# Fitting an antibody Fv to a FeoA-like domain

Our target is a ferrous iron transporter FeoA-like domain-containing protein from Gammaproteobacteria.

Target sequence: MTQTAQQTDSSYSLAHARPGDLVRVTCVNADNQLKKRLVSMGVSINSRLHIIQRRGSATVVGFDASRIAIGGGMSRQIMVCAV

The site brings together a stretch around Tyr12, His16 and Arg18, a turn from Arg54 to Ala58, and the run from Gly71 into the helix carrying Arg76. Facing it is an antibody Fv, whose residues we label HC or LC and number sequentially along each chain. Unlabelled residues are the target's.

Starting Fv: VH: EVQLQQSGPELVKPGASVKISCKASGYTFKDDDINWVKQSHGKSLEWIGDIDALFGSPSYNQKFKARATLTVDKSSSTAYMELRSLTSEDSAVYYCVKTSPDDPTDEIMQVWGTGTTVTVSS VL: DIVMTQSPASLAVSLGQRATISCRASKSIYAEGRNMLHWYQQKPGQPPKLLIYLASKLQSGVPVRFSGSGSGTDFTLNIHPVEEEDVATYYCQHTFAVPYTFGSGTKLEIK

A model of the two together, with the target as the first chain:
């Protein structure tokens, strides 16, 4: 059980988000490598993400004017909640 | 028809490593994830981790993260699991498992491989 | 980690009767309008086989005598009528969050 599960009972994995959803990043089960990947992609905790589509387990998200593909393993390590 | 053919049984010594292959056929390999599951003697099933075949993006059960490495080779439609520093507790059957491609079934362990028995000799 | 508790550990049922297997999650596994709960059947010497996904949806090729129900934390697999080929061990499993975890299994036998 991660600390984010205690704070946000409605949190779930980004991997489960569906096209059309608007979600907010609540936690990243992060080692430094994942954190660096998120920063390089422009995604931070509390970011609002539009779920554009799914490609297999990968998640294509939109925020502001950008679209980013997040791989399946990374998507499973990002927790979100409905906005 | 979807099939996951795993490499054959392994008999290894404590401290060694094993690398199990899982060759996929009957579907487009890059579209679905491969999960790895350990079944200990008796009954227990444990999820080891998964890997996104499109990006090669793994996630791991923390219990195994220090000793396990998941990879894919898209050109041969083959997934691999390497498990290092083996002990007798690692003697088990190991399965690769393909997930369903359908939204909302992305995480569903749909098709199980043939299984690979690993025996760590004492 | 989310703990999946199955009961009973074993079950003996007469042919033609109903078998009922329970699975309880240590926290809700509901997300995005779905219960992330799946059921597997494993016969001796074989890999597990998916039966039910998302609590109640029947996997292709699985007989309609298998059904699943429940929501949130409490889930049930029903087999009615029980046939000889249903002798197996049944596992529940969640995919709500990593790590995914399985119940300890329920062994079904015919009386």
């Amino acid at each position: 059980m991660t600390q984010t599960a205690q704070q946000t009972d409605s949190s779930y994995s980004l991997a489960h988000a569906r096209p059309g959803d608007l979600v907010r990043v609540t936690c990243v089960n992060a080692d430094n490598q994942l954190k660096k990947r998120l920063v390089s992609m422009g995604v931070s905790i509390n970011s609002r993400l539009h779920i554009i589509q799914r490609r297999g387990s990968a998640t294509v998200v939109g925020f502001d004017a950008s679209r980013i593909a997040i791989g399946g393993g990374m998507s499973r390590q990002i927790m979100v909640c409905a906005v | 028809e979807v099939q996951l053919q795993q490499s054959g049984p392994e008999l290894v010594k404590p401290g060694a490593s094993v690398k199990i292959s899982c060759k996929a056929s009957g579907y487009t390999f890059k579209d679905d994830d491969i999960n790895w599951v350990k079944q200990s003697h008796g009954k227990s099933l444990e999820w080891i981790g998964d890997i996104d075949a499109l990006f090669g993006s793994p996630s791991y059960n923390q219990k195994f993260k220090a000793r396990a490495t998941l990879t894919v080779d898209k050109s041969s439609s083959t997934a691999y699991m390497e498990l290092r520093s083996l002990t007798s507790e690692d003697s088990a059957v190991y399965y690769c498992v393909k997930t369903s491609p359908d939204d909302p079934t992305d995480e569903i362990m749909q098709v199980w491989g043939t299984g690979t028995t690993v025996t760590v000799s004492s | 980690d989310i703990v999946m508790t199955q009961s009973p550990a074993s079950l003996a049922v007469s042919l033609g009767q109903r078998a009922t297997i329970s699975c309880r999650a240590s926290k809700s596994i509901y997300a995005e309008g779905r219960n992330m709960l799946h059921w597997y059947q494993q016969k001796p010497g074989q890999p597990p086989k998916l039966l039910i996904y998302l609590a109640s949806k029947l996997q292709s090729g699985v007989p309609v005598r298998f059904s699943g129900s429940g929501s949130g934390t409490d889930f049930t697999l029903n087999i009615h009528p029980v046939e000889e080929e249903d002798v197996a061990t049944y596992y529940c499993q969640h995919t709500f969050a990593v790590p995914y975890t399985f119940g300890s299994g329920t062994k079904l036998e015919i009386k």

Every structure here, and every verdict on whether binding rises, falls or holds, comes from computation rather than measurement. We compare each variant with the parent, the best design so far.

## 1. HC 52 and LC 27

We begin with HC p.Asp52Ile and LC p.Lys27Leu, which give a poorer predicted binder. In CDR-H2, HC Asp52 hydrogen-bonds to the Gly72 backbone, while LC Lys27 in CDR-L1 has no lasting contact. The variant cannot be placed reliably. Isoleucine's inability to make that bond is a plausible cause, though the substitutions are not separated.

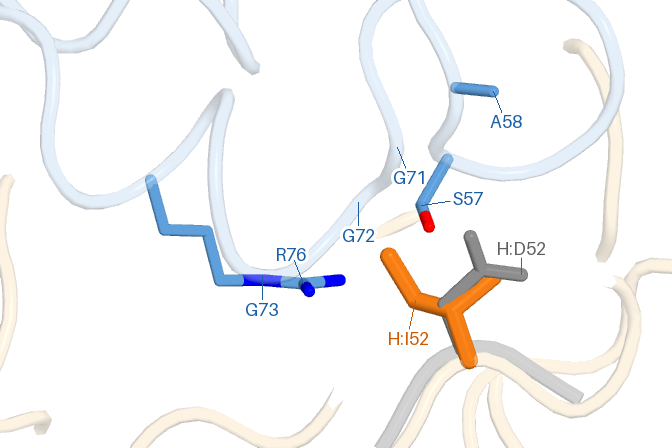
HC p.Asp52Ile on the parent's pose near Gly72, with the old side chain gray, the new one orange and target residues blue. In every panel, a dashed line is a polar contact in that particular model; a bond that most other predictions lack is treated as absent in the text.

## 2. LC 36 and LC 96

LC p.Met36Asn with LC p.Phe96Asn is disfavored by the calculation. LC Met36 in CDR-L1 rests against His16; LC Phe96 in CDR-L3 meets Tyr12 and bonds to His16 through its backbone. No dependable pose emerges, perhaps because small polar amides cover these rings poorly.

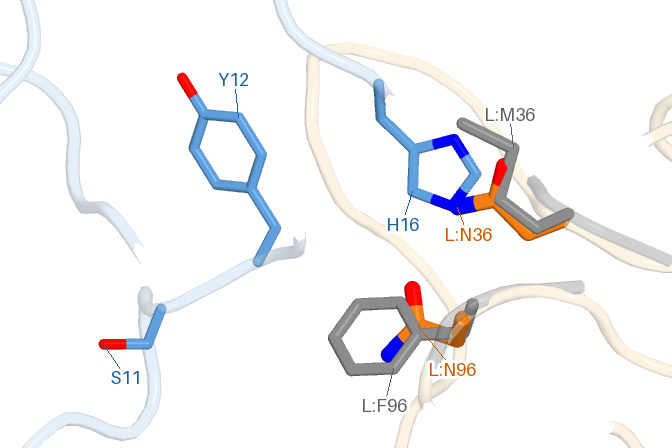
LC p.Met36Asn and LC p.Phe96Asn on the parent's pose, beside Tyr12 and His16.

## 3. HC 99 and LC 95

HC p.Thr99Glu plus LC p.Thr95Asn is predicted to be advantageous. In CDR-H3, where threonine had no stable contact, HC Glu99 forms a salt bridge with Arg76, joining HC Asp33, Asp50 and Glu107. LC 95 in CDR-L3 keeps its backbone bond to His16. The added charge pairing is an attractive explanation, but credit belongs to the pair, and both carry forward.

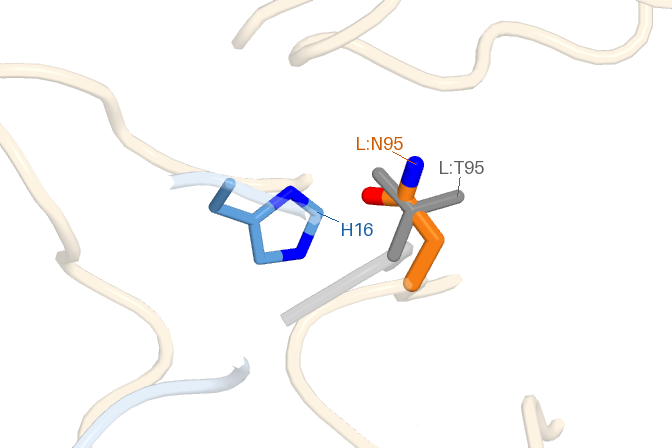
LC p.Thr95Asn beside His16.

## 4. LC 96

On its own, LC p.Phe96Asp is predicted to be severely damaging. The phenyl ring that lay against Tyr12 becomes a short carboxylate, and the model finds no convincing arrangement. We infer that this spot suits a large nonpolar side chain.

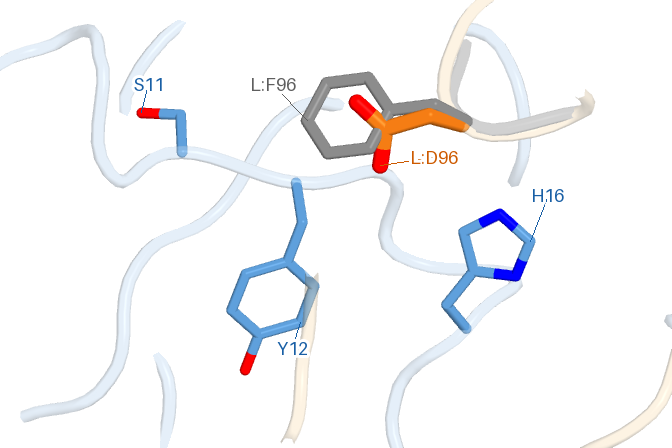
LC p.Phe96Asp on the parent's pose, near Tyr12 and His16.

## 5. HC 52 and HC 54

Combining HC p.Asp52Ser and HC p.Leu54Thr in CDR-H2 yields a poorer predicted binder. Serine loses the Gly72 bond and only grazes target Ser57, while threonine gives up leucine's contact with Arg55. Nearby, HC Ser57 loses contacts along Gly71 to Met74. Shorter side chains seem to loosen the loop.

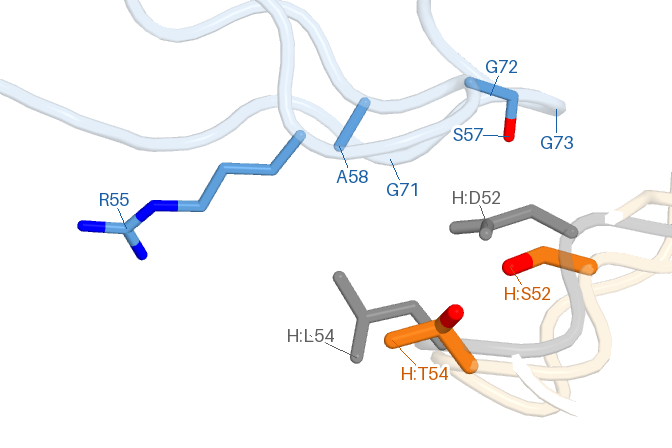
HC p.Asp52Ser and HC p.Leu54Thr near Arg55, target Ser57 and Gly72.

## 6. HC 58

HC p.Pro58Phe, also in CDR-H2, is favored by the calculation. Either residue merely brushes Gly73, Met74 and Gln77. HC Asp31 gains contact with Gly56, but HC Asp52 and HC Ser57 each give some up, so the contacts do not explain the gain. This variant becomes the parent.

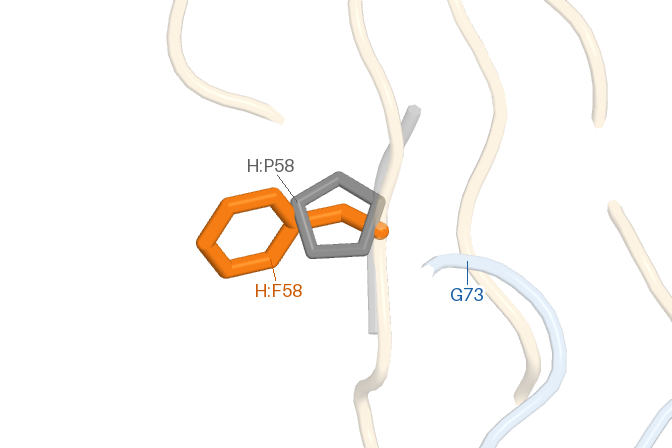
HC p.Pro58Phe beside Gly73.

## 7. HC 55 and LC 96

Next come HC p.Phe55Ile and LC p.Phe96Ile, a much poorer predicted binder. HC Phe55 in CDR-H2 covers Ala58, Ala69 and Gly71; isoleucine hardly reaches Ala58. LC Ile96 still meets Tyr12, but its backbone now bonds to Ser13 instead of His16. The pose shifts, and HC Glu99 and LC Tyr100 lose their bonds to Arg76. Branched side chains apparently substitute badly for one or both flat rings.

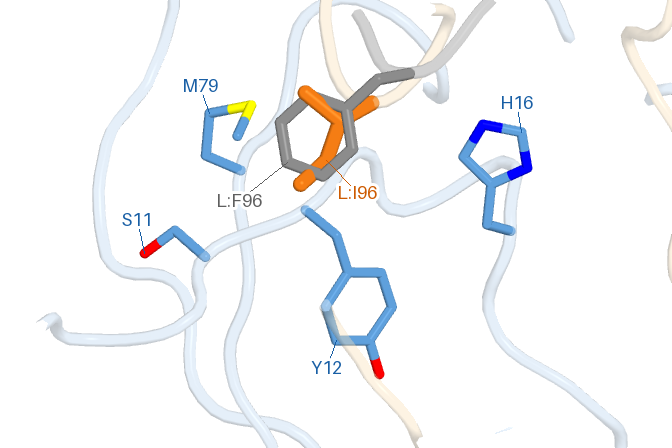
LC p.Phe96Ile near Tyr12, His16 and Met79.

## 8. HC 59 and LC 98

HC p.Ser59Asp with LC p.Val98Arg is strongly disfavored by the calculation. HC Ser59 in CDR-H2 nestles against Gly73 and Gln77, and LC Val98 in CDR-L3 touches Arg76. No trustworthy pose remains. Crowding at the helix or repulsion between arginines could be responsible.

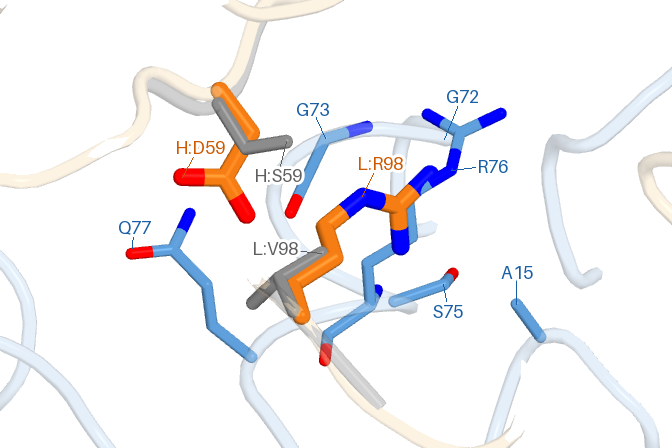
HC p.Ser59Asp and LC p.Val98Arg on the parent's pose, near Gly73, Arg76 and Gln77.

## 9. LC 34

LC p.Arg34Pro is predicted to be highly damaging. This CDR-L1 arginine hydrogen-bonds to the His16 backbone and lies against Arg18 despite their like charges. With proline, the complex cannot be modelled with confidence; proline cannot donate that bond and may distort the loop.

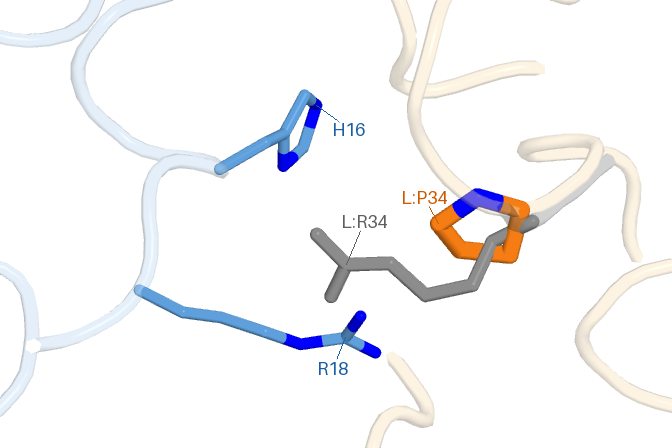
LC p.Arg34Pro on the parent's pose, beside His16 and Arg18.

## 10. HC 55 and LC 100

Pairing HC p.Phe55Val with LC p.Tyr100Arg makes a poorer predicted binder. Valine loses the whole Ala58, Ala69 and Gly71 patch. In CDR-L3, tyrosine's hydrogen bond to Arg76 gives way to a nearby positive charge. Lost coverage and repulsion may both contribute.

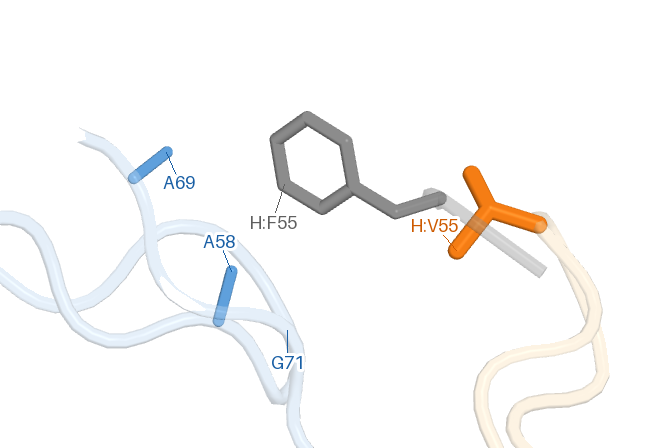
HC p.Phe55Val near Ala58, Ala69 and Gly71.

## 11. HC 50 and HC 59

HC p.Asp50Gly and HC p.Ser59His together are heavily disfavored by the calculation. Glycine removes a CDR-H2 salt bridge to Arg76, and histidine puts a ring where serine fitted against Gly73 and Gln77. Either might explain why no reliable pose appears.

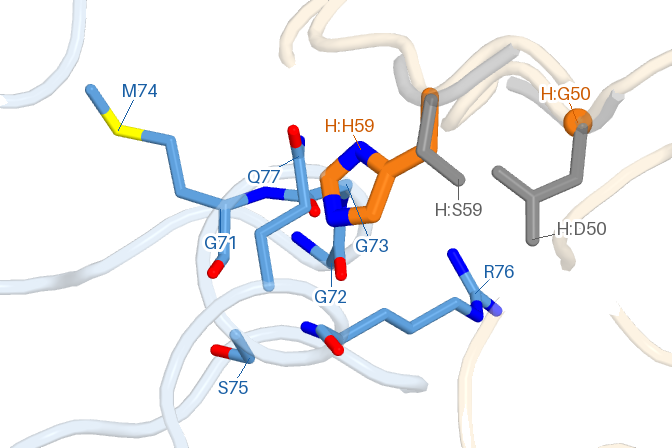
HC p.Asp50Gly and HC p.Ser59His on the parent's pose, near Gly73, Arg76 and Gln77.

## 12. HC 55 and HC 59

With HC p.Phe55Leu and HC p.Ser59Gly, we get a far poorer predicted binder. Its placement is uncertain. Leucine lacks the flat face that covered Ala58, Ala69 and Gly71, and glycine offers Gly73 and Gln77 no side chain. So shrinking HC 59 does not help, at least in this pairing.

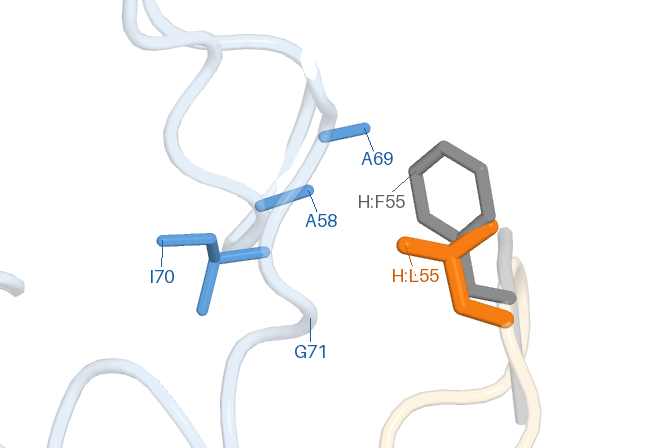
HC p.Phe55Leu near Ala58, Ala69 and Gly71.

## 13. HC 57 and LC 31

HC p.Ser57Val plus LC p.Ala31Val is predicted to be very damaging. HC Ser57 in CDR-H2 touches Gly71 and hydrogen-bonds to the Gly73 and Met74 backbone; valine only leans on Gly73, and neighbouring contacts fall away. LC 31 in CDR-L1 meets Tyr12 either way. Suspicion therefore falls on the missing hydroxyl.

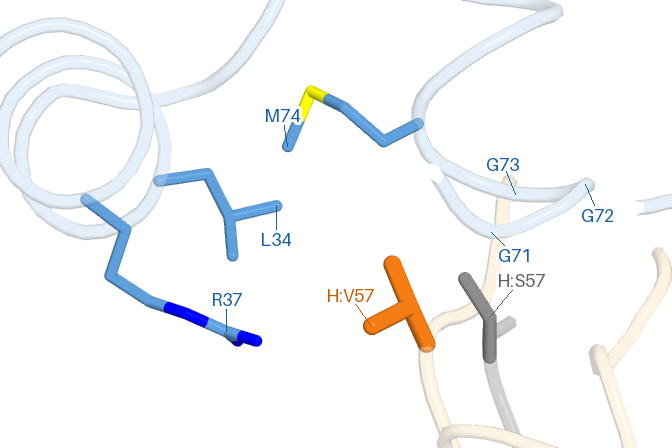
HC p.Ser57Val near Gly71, Gly73 and Met74.

## 14. HC 59

Taken alone, HC p.Ser59Asp is strongly disfavored by the calculation. Replacing the serine against Gly73 and Gln77 is enough to leave no credible pose, without the arginine of variant 8. Even near Arg76, an acid can be unwelcome, probably because this niche fits serine closely.

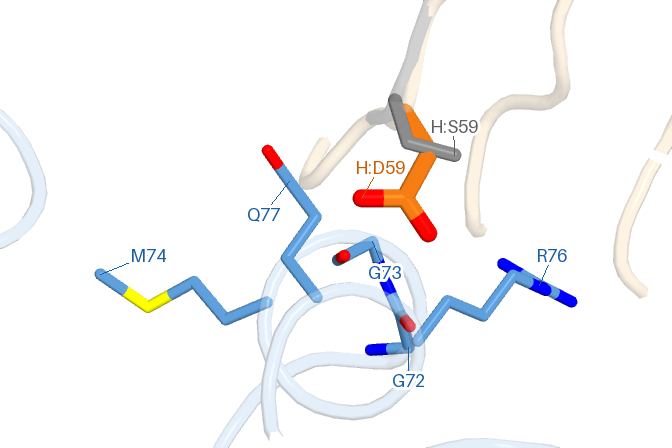
HC p.Ser59Asp on the parent's pose, near Gly73, Arg76 and Gln77.

## 15. LC 32 and LC 95

LC p.Glu32Arg with LC p.Asn95Ile is a better predicted binder. In CDR-L1, glutamate sat near the like-charged Asp21. Arginine forms a salt bridge there and keeps touching Tyr12, although it gives up hydrogen bonds to Tyr12 and Arg18 and lies against Arg18's positive charge. That residue gains a hydrogen bond from HC Thr105 and a salt bridge from HC Asp106. LC Ile95 retains the backbone bond to His16. Charge matching plausibly helps, and both substitutions enter the parent.

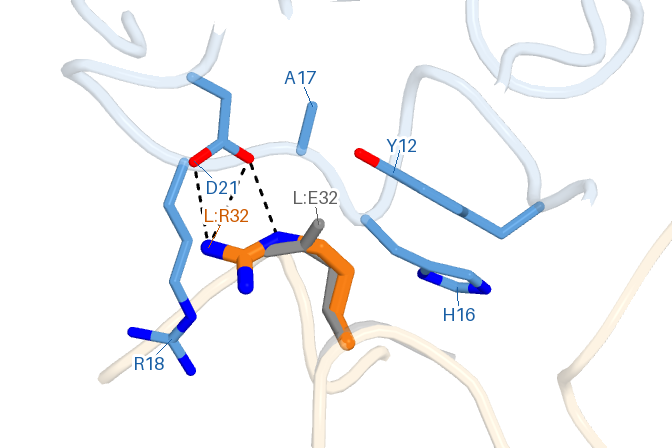
LC p.Glu32Arg among Tyr12, Arg18 and Asp21.

## 16. LC 96

LC p.Phe96Leu is predicted to be damaging. Phenylalanine's only steady contact in this parent is its backbone bond to His16. Leucine keeps that and adds Ser10 and Tyr12, yet LC Arg34 loses its His16 bond and HC Phe55 slips off Ala69. The ring may help seat the wider interface.

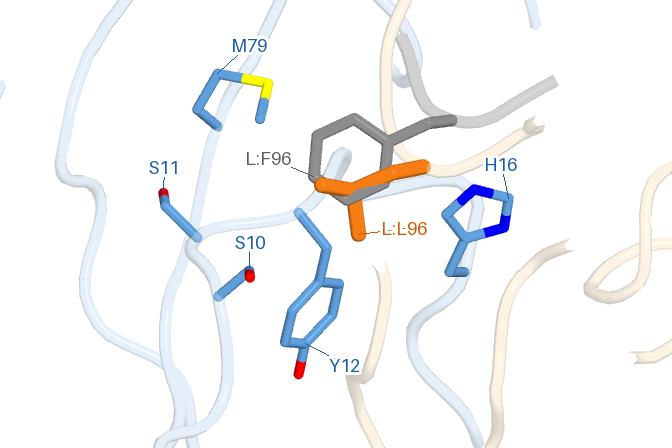
LC p.Phe96Leu near Ser10, Tyr12 and His16.

## 17. HC 54 and HC 105

The calculation disfavors HC p.Leu54Met combined with HC p.Thr105Lys. Methionine preserves the Arg55 contact. In CDR-H3, however, threonine engaged His16, Arg18 and Arg54, whereas lysine holds none of them, and the HC Glu99 salt bridge disappears. A long cation probably fits poorly between these arginines.

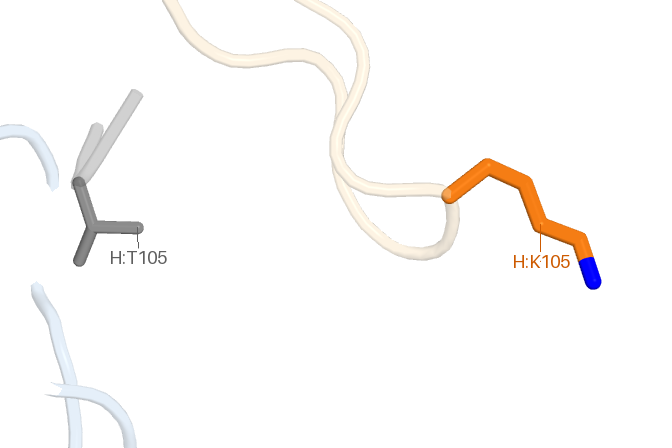
HC p.Thr105Lys, with the parent laid onto the variant's pose and no target residue close enough to draw.

## 18. HC 57 and LC 31

HC p.Ser57Val with LC p.Ala31Leu gives a much poorer predicted binder. Valine touches Met74 but again forfeits serine's hydrogen bonds, while leucine adds His16 to alanine's Tyr12 contact. The resemblance to variant 13 points toward HC 57, though both variants also enlarge LC 31.

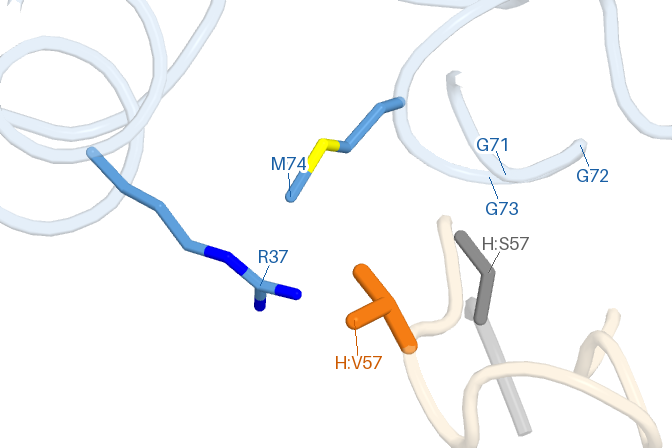
HC p.Ser57Val beside Gly71, Gly73 and Met74.

## The resulting design

Variant 15 is the best overall, carrying HC p.Pro58Phe, HC p.Thr99Glu, LC p.Glu32Arg and LC p.Thr95Ile relative to the start. It is a far better predicted binder than the starting Fv, with a moderately confident modelled interface.

Final Fv: VH: EVQLQQSGPELVKPGASVKISCKASGYTFKDDDINWVKQSHGKSLEWIGDIDALFGSFSYNQKFKARATLTVDKSSSTAYMELRSLTSEDSAVYYCVKESPDDPTDEIMQVWGTGTTVTVSS VL: DIVMTQSPASLAVSLGQRATISCRASKSIYARGRNMLHWYQQKPGQPPKLLIYLASKLQSGVPVRFSGSGSGTDFTLNIHPVEEEDVATYYCQHIFAVPYTFGSGTKLEIK

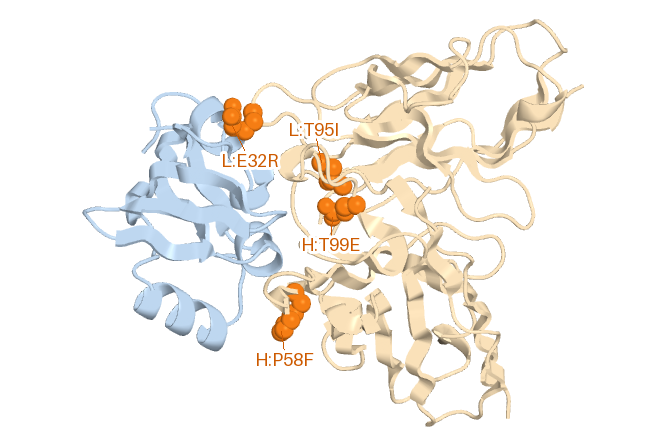
The final complex, with the target pale blue, the binder pale orange and side chains that differ from the start as orange spheres.

## What this target wants

The predictions favor matched charges. Arg76 is met by acids at HC 33, 50, 99 and 107, plus the hydrogen bond from LC Tyr100. Arg18 is met by HC Asp103, Asp106 and the small polar Thr105, and Asp21 by arginine at LC 32.

Along Gly71 to Gln77, they favor compact polar residues: HC Asp52 and Ser57 for backbone hydrogen bonds, and HC Ser59 for fit. They favor phenylalanine at HC 55, over Ala58 and Ala69, and at HC 58 and LC 96. His16 is held by LC Arg34, LC Met36 and the backbone of LC 95 and 96, with LC 95 accepting varied side chains.

The clearest things to avoid are aspartate at HC 59, proline at LC 34, and aspartate or leucine at LC 96. Paired substitutions also argue, less directly, against aliphatic residues at HC 55 or 57 and new positive charges facing Arg76.